A phenylalanine on one of the target's helices sits at the center of this binding site, with glutamines and an arginine close by. The target is a DUF4157 domain-containing protein, and the binder is a 72-residue minibinder. Every structure and outcome described here is computed, and none rests on a binding measurement.

Target sequence: MNTVIKAALLVLTSLALFGCQDKTAIYANPPSHMVDQIEAYLPLSMKYVEKNEQIALLQGEPLSPQFIEVAHRIGIKHPEKVRVIYADTLPLPENESLLFQMQRLGLDSPYFIGATFGYGIWIANQAKGDKLLLSHELIHVKQAETVGLEAFTKDYLLQLSIFGYAEAPIELEAYSNAEGYL

Starting binder: MIHKEFYLFDEDGNEIDFDFDRFFPLPLDDDDVDEDDALVYPRVIYRDEDGNVVKVRVGSFYVRKSSISRRR

Modelled complex:
Amino acid sequence: MNTVIKAALLVLTSLALFGCQDKTAIYANPPSHMVDQIEAYLPLSMKYVEKNEQIALLQGEPLSPQFIEVAHRIGIKHPEKVRVIYADTLPLPENESLLFQMQRLGLDSPYFIGATFGYGIWIANQAKGDKLLLSHELIHVKQAETVGLEAFTKDYLLQLSIFGYAEAPIELEAYSNAEGYL
Amino acid sequence: MIHKEFYLFDEDGNEIDFDFDRFFPLPLDDDDVDEDDALVYPRVIYRDEDGNVVKVRVGSFYVRKSSISRRR
């Protein structure tokens, strides 16, 4: 069992004494209304994700040779498809109902300086050159590549709804492993 | 840390009660809007740690009337 899995198991064991297992149980069998709501927002979310992937694929830069090697260590099968675009602000959805939900979930925070949309990575200009951040975002490329972009997006929305950003397993994997691949 | 406050208003400016967990969208470009839909006006207020308003975002979108109720 790798270090990330062992650390996650230890955290879950400790938190089980104080009720953290409730979130894990909910994730294993989510309420039907939560699933229905996520399914209703999923087409709008996919429009947003796919649009911003396409912008990055058309306008972004390929990975440097160093980061091609990082992407390989992460397990990305197609690192040559990755494009990184730099912008003053990260994109938000045009759909106002989806934006309202993103605002509730904290995904519109000015503290978010990176976002991954499939093979398209958006980095805030003030964070250009941040190797740890780029490694973090590449882990999200691998996650989406592994299960497919729509399946990844659905699971991410589910995890955000249950765990919040800081405790979502998708984000914990990225934070815990980003430095080790550099 | 930025703190956010969420409000919805109807077309007359009255505050509406809502529950994020029961909120369902209408598609962006759909002509499904009918008598069971309502146009609502969000207001999101962003405050810093001292309570100062640093940003306000407004907009509009359609929801099912069953997703909302009049504030009491």
């Amino acid at each position: 069992m790798n270090t990330v899995i062992k650390a996650a198991l230890l955290v879950l064991t400790s938190l089980a004494l104080f009720g953290c297992q409730d979130k894990t149980a909910i994730y294993a069998n989510p309420p039907s209304h939560m699933v229905d709501q996520i399914e209703a927002y999923l087409p709008l979310s996919m429009k947003y994700v796919e649009k911003n992937e396409q912008i990055a694929l058309l306008q972004g830069e390929p990975l440097s040779p160093q980061f091609i090697e990082v992407a390989h260590r992460i397990g990305i099968k197609h690192p040559e498809k990755v494009r990184v675009i730099y912008a003053d602000t990260l994109p938000l959805p045009e759909n106002e109902s989806l934006l309202f939900q993103m605002q509730r979930l904290g995904l519109d925070s000015p503290y978010f300086i990176g976002a991954t949309f499939g093979y398209g990575i958006w980095i805030a200009n003030q964070a250009k050159g941040d190797k740890l951040l780029l490694s973090h975002e590449l882990i999200h490329v691998k996650q989406a590549e592994t299960v497919g972009l729509e399946a990844f997006t659905k699971d991410y929305l589910l995890q955000l709804s249950i765990f919040g950003y800081a405790e979502a397993p998708i984000e914990l994997e990225a934070y815990s492993n980003a430095e080790g691949y550099l | 840390m930025i703190h956010k406050e969420f409000y919805l208003f109807d077309e007359d400016g009255n505050e509406i009660d809502f529950d994020f967990d029961r909120f369902f969208p209408l598609p962006l470009d759909d002509d499904d809007v009918d008598e069971d839909d309502a146009l609502v006006y969000p207001r999101v207020i962003y405050r810093d740690e001292d309570g100062n308003v640093v940003k306000v975002r407004v907009g509009s979108f359609y929801v099912r009337k069953s997703s909302i109720s009049r504030r009491r």

That central residue is the target's Phe100. The binder surrounds it with Phe6, Leu8, Pro42, Val44 and Phe61 from its strands, and with Phe18, Phe20 and Phe23 from a loop. Nearby, binder Asp21 forms a salt bridge with target Arg104, and binder Lys4 forms another with target Asp108. Each round mutates the reference, meaning the best design so far, and compares the result with it. Mutations always belong to the binder.

## Round 1: I2M and K55R

Binder Ile2, in the N-terminal loop, only grazes target Tyr111, and Lys55, on the third strand, has no lasting contact. Together, I2M and K55R are predicted to be beneficial, and both enter the reference.

Met2 lies against target Pro110 and Tyr111, and Arg55 also reaches Pro110, while binder Val44 loses contact with target Gln103. The new side chains may cover this edge of the site better, but their contributions cannot be separated.

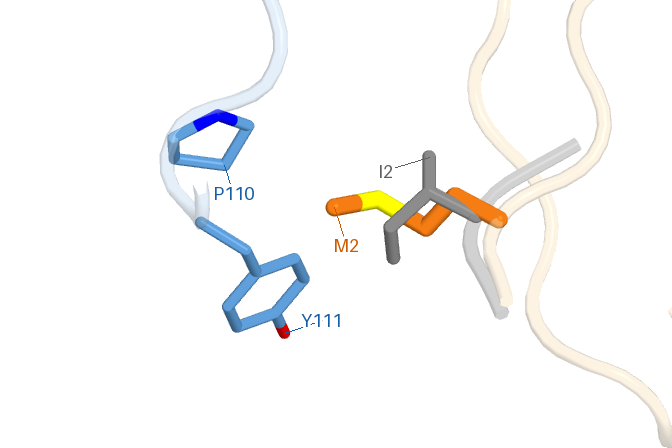
I2M beside target Pro110 and Tyr111, with the old side chain in gray, the new one in orange and target residues in blue. In every panel, a dashed line is a polar contact in that particular model; the text follows the consensus of the predictions, so the two can differ.

## Round 2: F23L

F23L replaces a loop residue whose ring rests on target Phe100 and whose backbone hydrogen-bonds to target Gln37. Predicted affinity is higher, so the mutation is carried forward.

Leu23 preserves both interactions, although binder Met2 slips off target Tyr111. Leucine may fit more comfortably among the rings crowding Phe100 while still supplying enough hydrophobic surface.

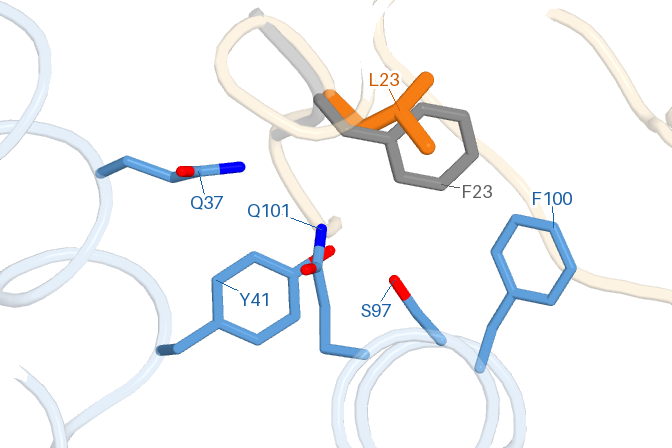
F23L with target Gln37, Tyr41, Ser97, Phe100 and Gln101.

## Round 3: F61R

On the fourth strand, binder Phe61 lies across target Glu96, Ser97 and Phe100. The calculation strongly disfavors F61R, and Phe61 stays.

The variant cannot be placed reliably on the target. Arginine might seem a natural partner for Glu96, but the swap removes a ring from the hydrophobic cluster and probably puts a charge where water is scarce.

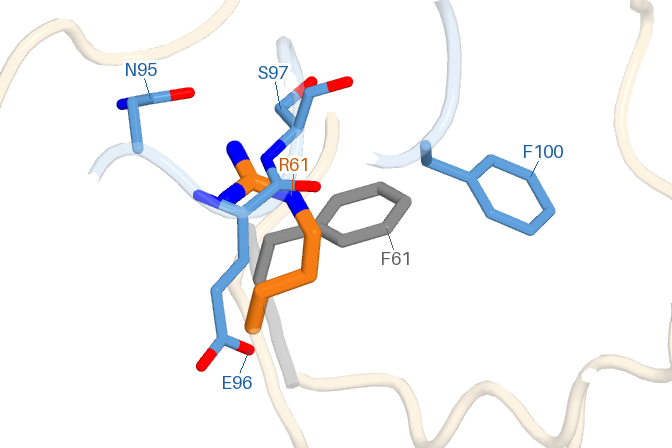
F61R overlaid on the reference pose, near target Glu96, Ser97 and Phe100.

## Round 4: V44A

V44A trims a second-strand side chain that touches target Phe100. The result is far inferior by the score and is set aside.

Ala44 no longer reaches Phe100 and merely brushes target Gln103, and the binder shifts position. Removing valine's two methyl groups likely leaves a gap beside the target's ring.

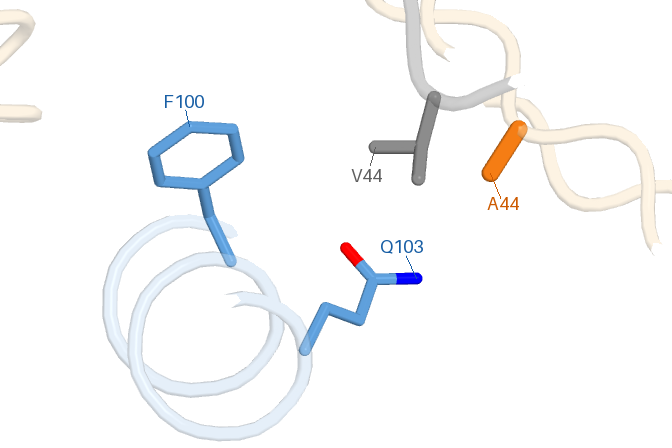
V44A next to target Phe100 and Gln103.

## Round 5: R55Y

Binder Arg55, despite its earlier contact with target Pro110, has no persistent partner in the current reference. Predicted affinity with R55Y is much lower, so arginine remains.

No dependable pose emerges, and the contacts do not explain why. Both lysine and arginine are tolerated here, which hints that a flexible, positive side chain suits the neighborhood of target Asp108 or supports the binder's own fold.

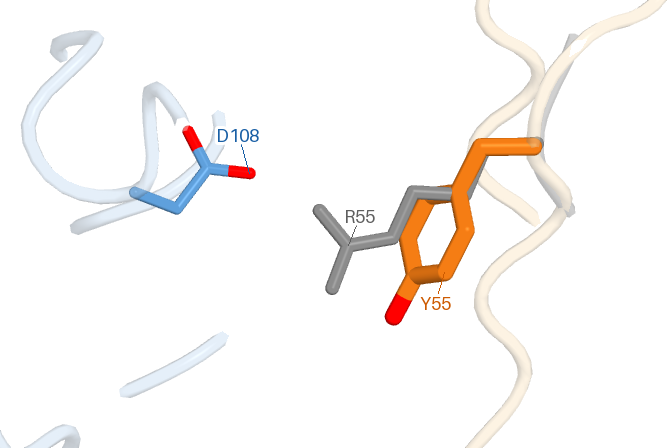
R55Y overlaid on the reference pose, with target Asp108.

## Round 6: D21K

D21K reverses the charge of the loop residue that forms a salt bridge with target Arg104. It is predicted to be highly deleterious and is dropped.

The model settles on no trustworthy arrangement of the complex. Lysine cannot replace the carboxylate as a partner for Arg104, and the two positive charges would be expected to repel.

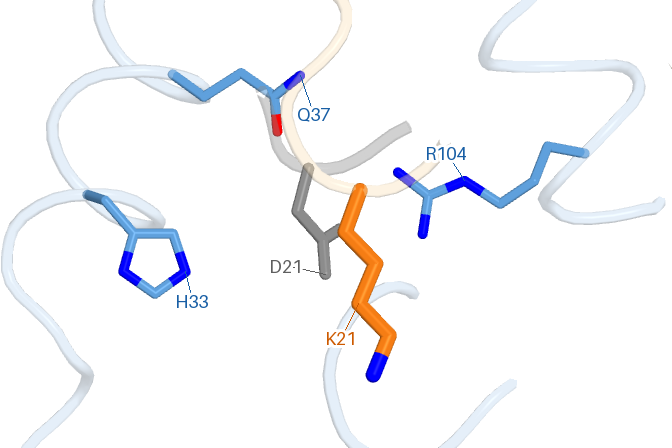
D21K overlaid on the reference pose, near target His33, Gln37 and Arg104.

## Round 7: D21Y

D21Y exchanges the same aspartate, the partner of target Arg104, for an uncharged aromatic residue. This variant is heavily disfavored by the calculation, and the reference keeps Asp21.

Tyr21 contacts target Met34 and Ser161, donates or accepts a hydrogen bond at the Ser161 backbone, and uses its own backbone to bond with target Gln37. The salt bridge, however, is gone. Taken with D21K, this suggests that the negative charge itself matters and that the new contacts cannot make up for it.

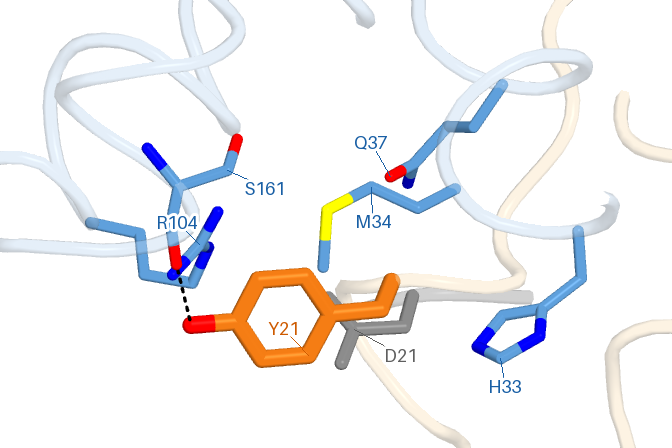
D21Y among target Met34, Gln37, Arg104 and Ser161.

## Round 8: M1N

The binder's first residue, Met1, makes no regular contact with the target. With M1N, predicted affinity is lower, and the mutation is not kept.

Asn1 finds no partner either, yet the pose moves. Binder Leu8 and Phe18 leave target Phe100, and the Phe20 backbone loses its bond to target Gln37. The backbones of binder Phe20 and Leu23 now bond to target Arg104, and binder Phe24 meets target Tyr41. Thinner coverage of Phe100 may account for the outcome, though why a terminal mutation causes it is unclear.

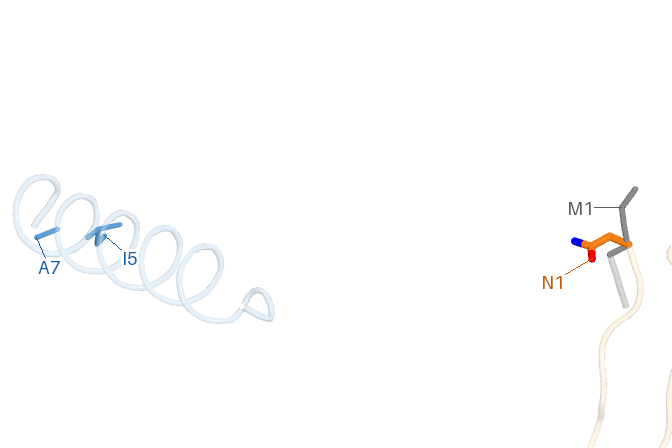
M1N with target Ile5 and Ala7.

## Round 9: F18Y and F20P

Binder Phe18 and Phe20 both lean on target Phe100. Phe20 also touches target Arg104, and its backbone hydrogen-bonds to target Gln37 and Gln101. Combining F18Y with F20P gives a design far inferior by the score, and neither is retained.

Its placement on the target is uncertain. Proline removes a ring and a backbone NH and constrains the loop, while tyrosine adds a hydroxyl near a hydrophobic cluster. Either could be responsible.

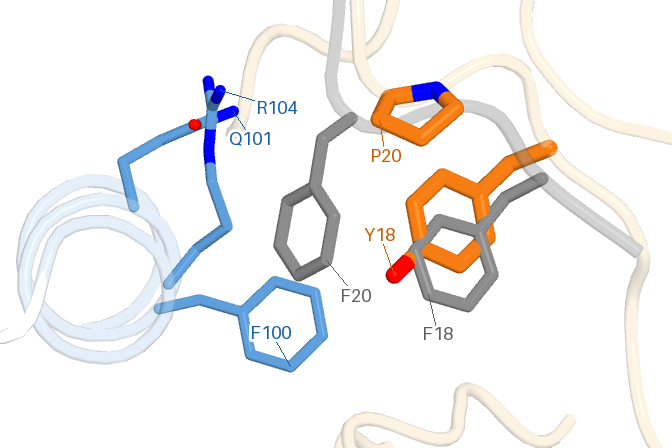
F18Y and F20P overlaid on the reference pose, with target Phe100, Gln101 and Arg104.

## Round 10: L23A

L23A shortens the leucine that contacts target Phe100 and bonds to target Gln37 through its backbone. A large fall in predicted affinity follows, so Leu23 stays.

The variant has no well-defined pose. Alanine could in principle make the same backbone bond, which points to the missing side-chain bulk. Position 23 appears to have a preferred size: phenylalanine is workable, leucine is better, and alanine is too small.

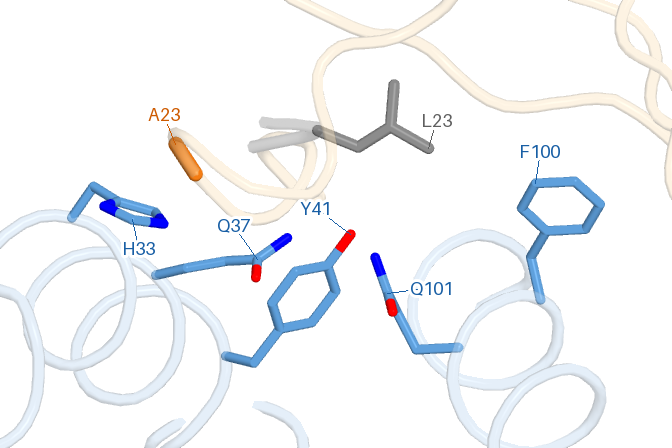
L23A overlaid on the reference pose, near target Gln37, Tyr41, Phe100 and Gln101.

## Round 11: L8F

Binder Leu8 reaches target Phe100 from the first strand. L8F is predicted to be strongly deleterious and is discarded.

No convincing complex is obtained. Both residues are hydrophobic, so shape is the likelier issue: a rigid ring may not fit the space that leucine fills.

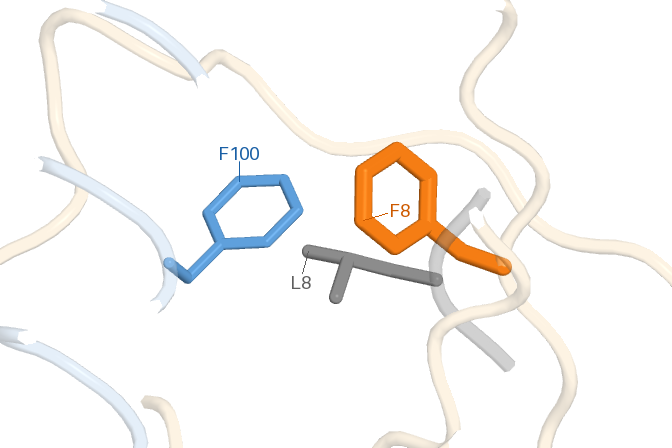
L8F beside target Phe100.

## Round 12: L8F and F24H

Here L8F, at the contact with target Phe100, is paired with F24H, which replaces a loop ring lying on target Asp36, Gln37 and Ala40. The calculation disfavors the pair by a wide margin, leaving the reference unchanged.

Again the binder cannot be positioned with confidence. Since L8F does this on its own, the round says little about histidine at position 24, except that it does not rescue the design.

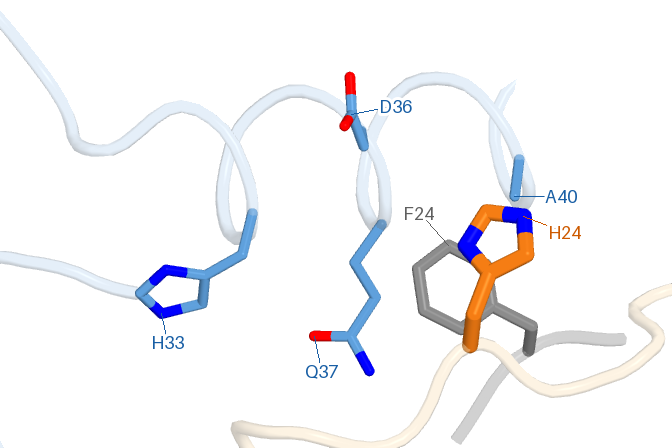
F24H with target His33, Asp36, Gln37 and Ala40.

## Round 13: Y7H and P42N

Binder Tyr7, on the first strand, just skims target Phe100, while Pro42, on the second, sits against it. The design with Y7H and P42N is inferior by the score, and both are left behind.

His7 has no stable contact, and Asn42 still touches Phe100 in a shifted pose. Binder Phe18 leaves Phe100, and the Phe20 backbone loses its bonds to target Gln37 and Gln101. In exchange, the backbones of binder Phe20 and Leu23 bond to target Arg104, and Met2 touches target Pro110. The loop's rearrangement resembles that with M1N and may be the cost, but neither mutation can be singled out.

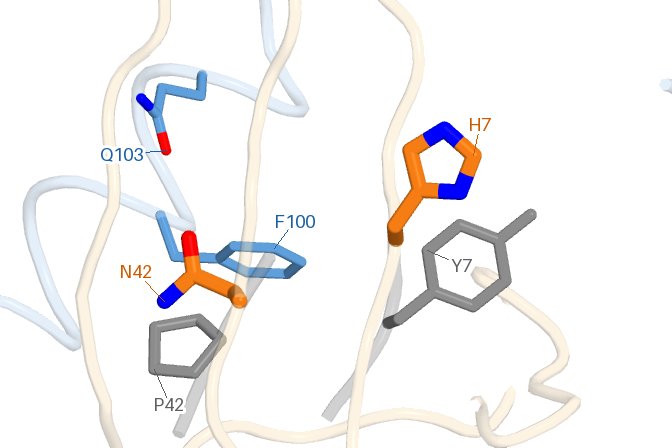
Y7H and P42N near target Phe100 and Gln103.

## Round 14: F24I

F24I puts a branched aliphatic side chain in place of the ring that spans target Asp36, Gln37 and Ala40. The calculation favors it, and it joins the reference.

Of those partners, Ile24 keeps only Gln37, so added contact at this position does not explain the gain. A compact, beta-branched residue may suit the loop's conformation, or sit more easily against this partly polar stretch of helix.

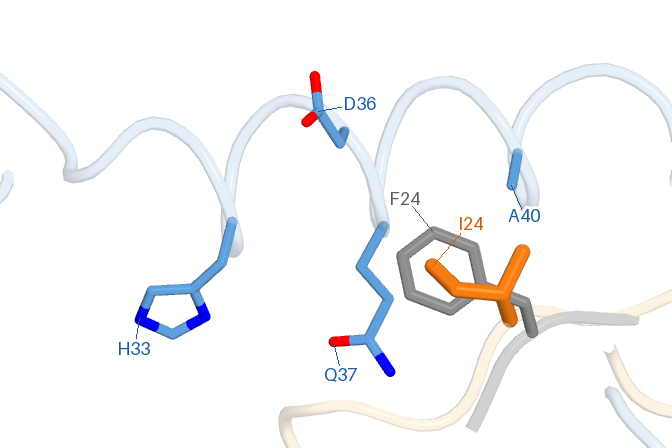
F24I alongside target His33, Asp36, Gln37 and Ala40.

## Round 15: S67E

Binder Ser67 lies in a loop near the C-terminus, with no sustained target contact. Predicted affinity is far lower with S67E, which is not adopted.

Glu67 also stays clear of the target, but the pose changes. Binder Leu8 and Phe18 come off target Phe100, and Phe20 loses its backbone bond to target Gln37. Binder Leu23 gains a backbone bond to target Arg104, while binder Pro25 gains one to target Tyr41 and touches target Ser97. The effect seems indirect, perhaps arising from the added charge altering the binder's conformation.

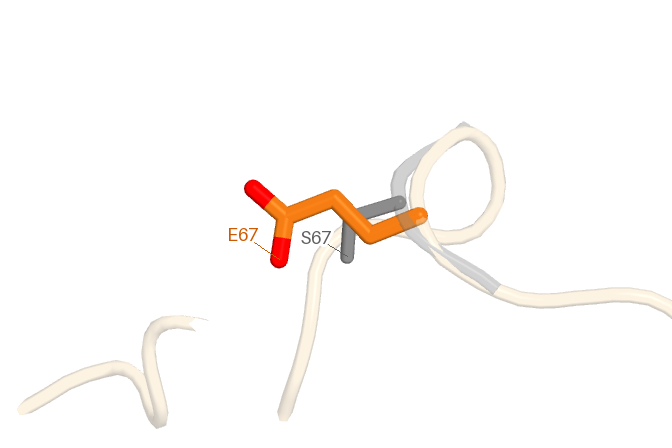
S67E with the earlier binder overlaid on the new pose and no target residue close enough to draw.

## Round 16: R57F

On the third strand, binder Arg57 makes only glancing contact with target Gln103. R57F is predicted to be neutral, so the reference stands.

Phe57 settles against target Leu99 and Gln103. Any benefit from this packing may be offset by placing a hydrophobic ring at the rim of the interface, where arginine is readily hydrated.

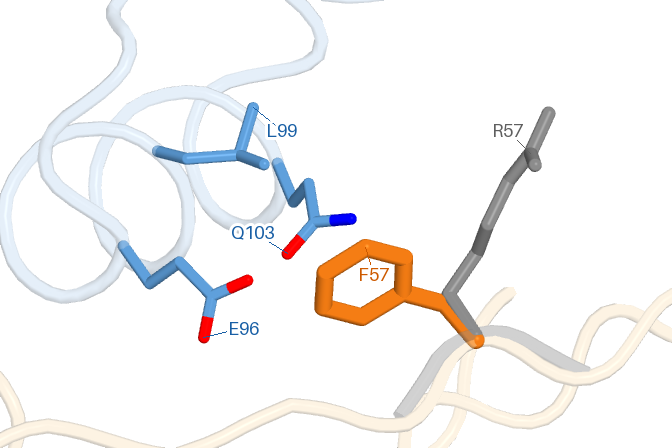
R57F with target Glu96, Leu99 and Gln103.

## Round 17: I16L

I16L swaps one isomer for another at a loop position that has no enduring contact with the target. Predicted affinity is essentially unchanged, and Ile16 is kept.

Leu16 likewise stays out of the interface, as might be expected of a conservative change away from the site.

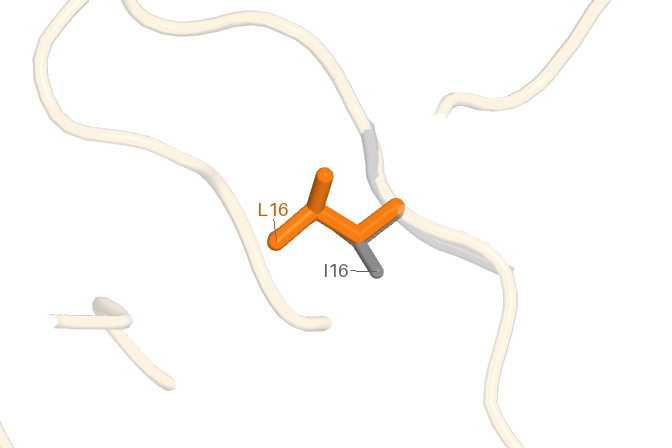
I16L, with no target residue near enough to be shown.

## What this target wants from a binder

The best design is the reference from round 14, carrying I2M, F23L, F24I and K55R. It is far superior to the start by the score, and its interface is predicted with confidence.

Final binder: MMHKEFYLFDEDGNEIDFDFDRLIPLPLDDDDVDEDDALVYPRVIYRDEDGNVVRVRVGSFYVRKSSISRRR

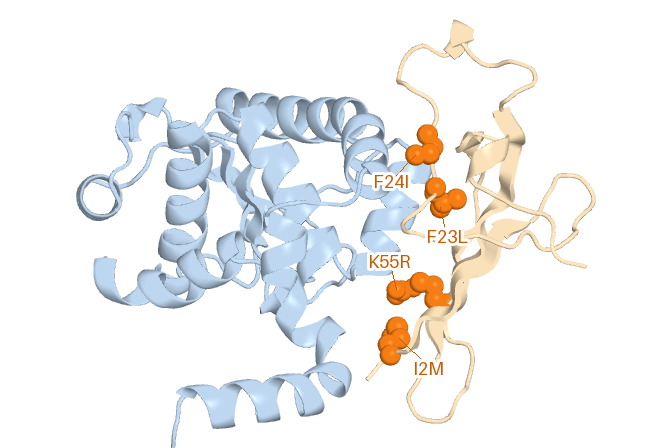
The whole final complex, with the target in pale blue, the binder in pale orange and the side chains that differ from the start as orange spheres.

The predictions favor a closely fitted hydrophobic enclosure around target Phe100, built from binder Phe6, Leu8, Phe18, Phe20, Leu23, Pro42, Val44 and Phe61. Size matters in both directions. Leucine is preferred to phenylalanine at positions 8 and 23, alanine appears too small at 23 and 44, and the ring at 61 is much preferred to arginine.

Around that core, the favored design keeps a negative charge at position 21 for target Arg104, with Lys4 and Tyr46 engaging target Asp108. The backbones of binder Phe20 and Leu23 bond to target Gln37, Phe20 also bonds to target Gln101, and the binder's Ser60 backbone bonds to target Glu96. Isoleucine is preferred at 24, while binder Pro25 and Leu28 cover the target helix around Leu44. Met2 and Arg55 are favored as a pair, although neither holds a steady contact in the final model.

The calculations argue against opening gaps around Phe100, crowding it, placing charge against it, or giving up the salt bridge to Arg104. Extra contacts alone do not ensure higher predicted affinity, and positions without contacts are not automatically free to change, as M1N, R55Y and S67E show.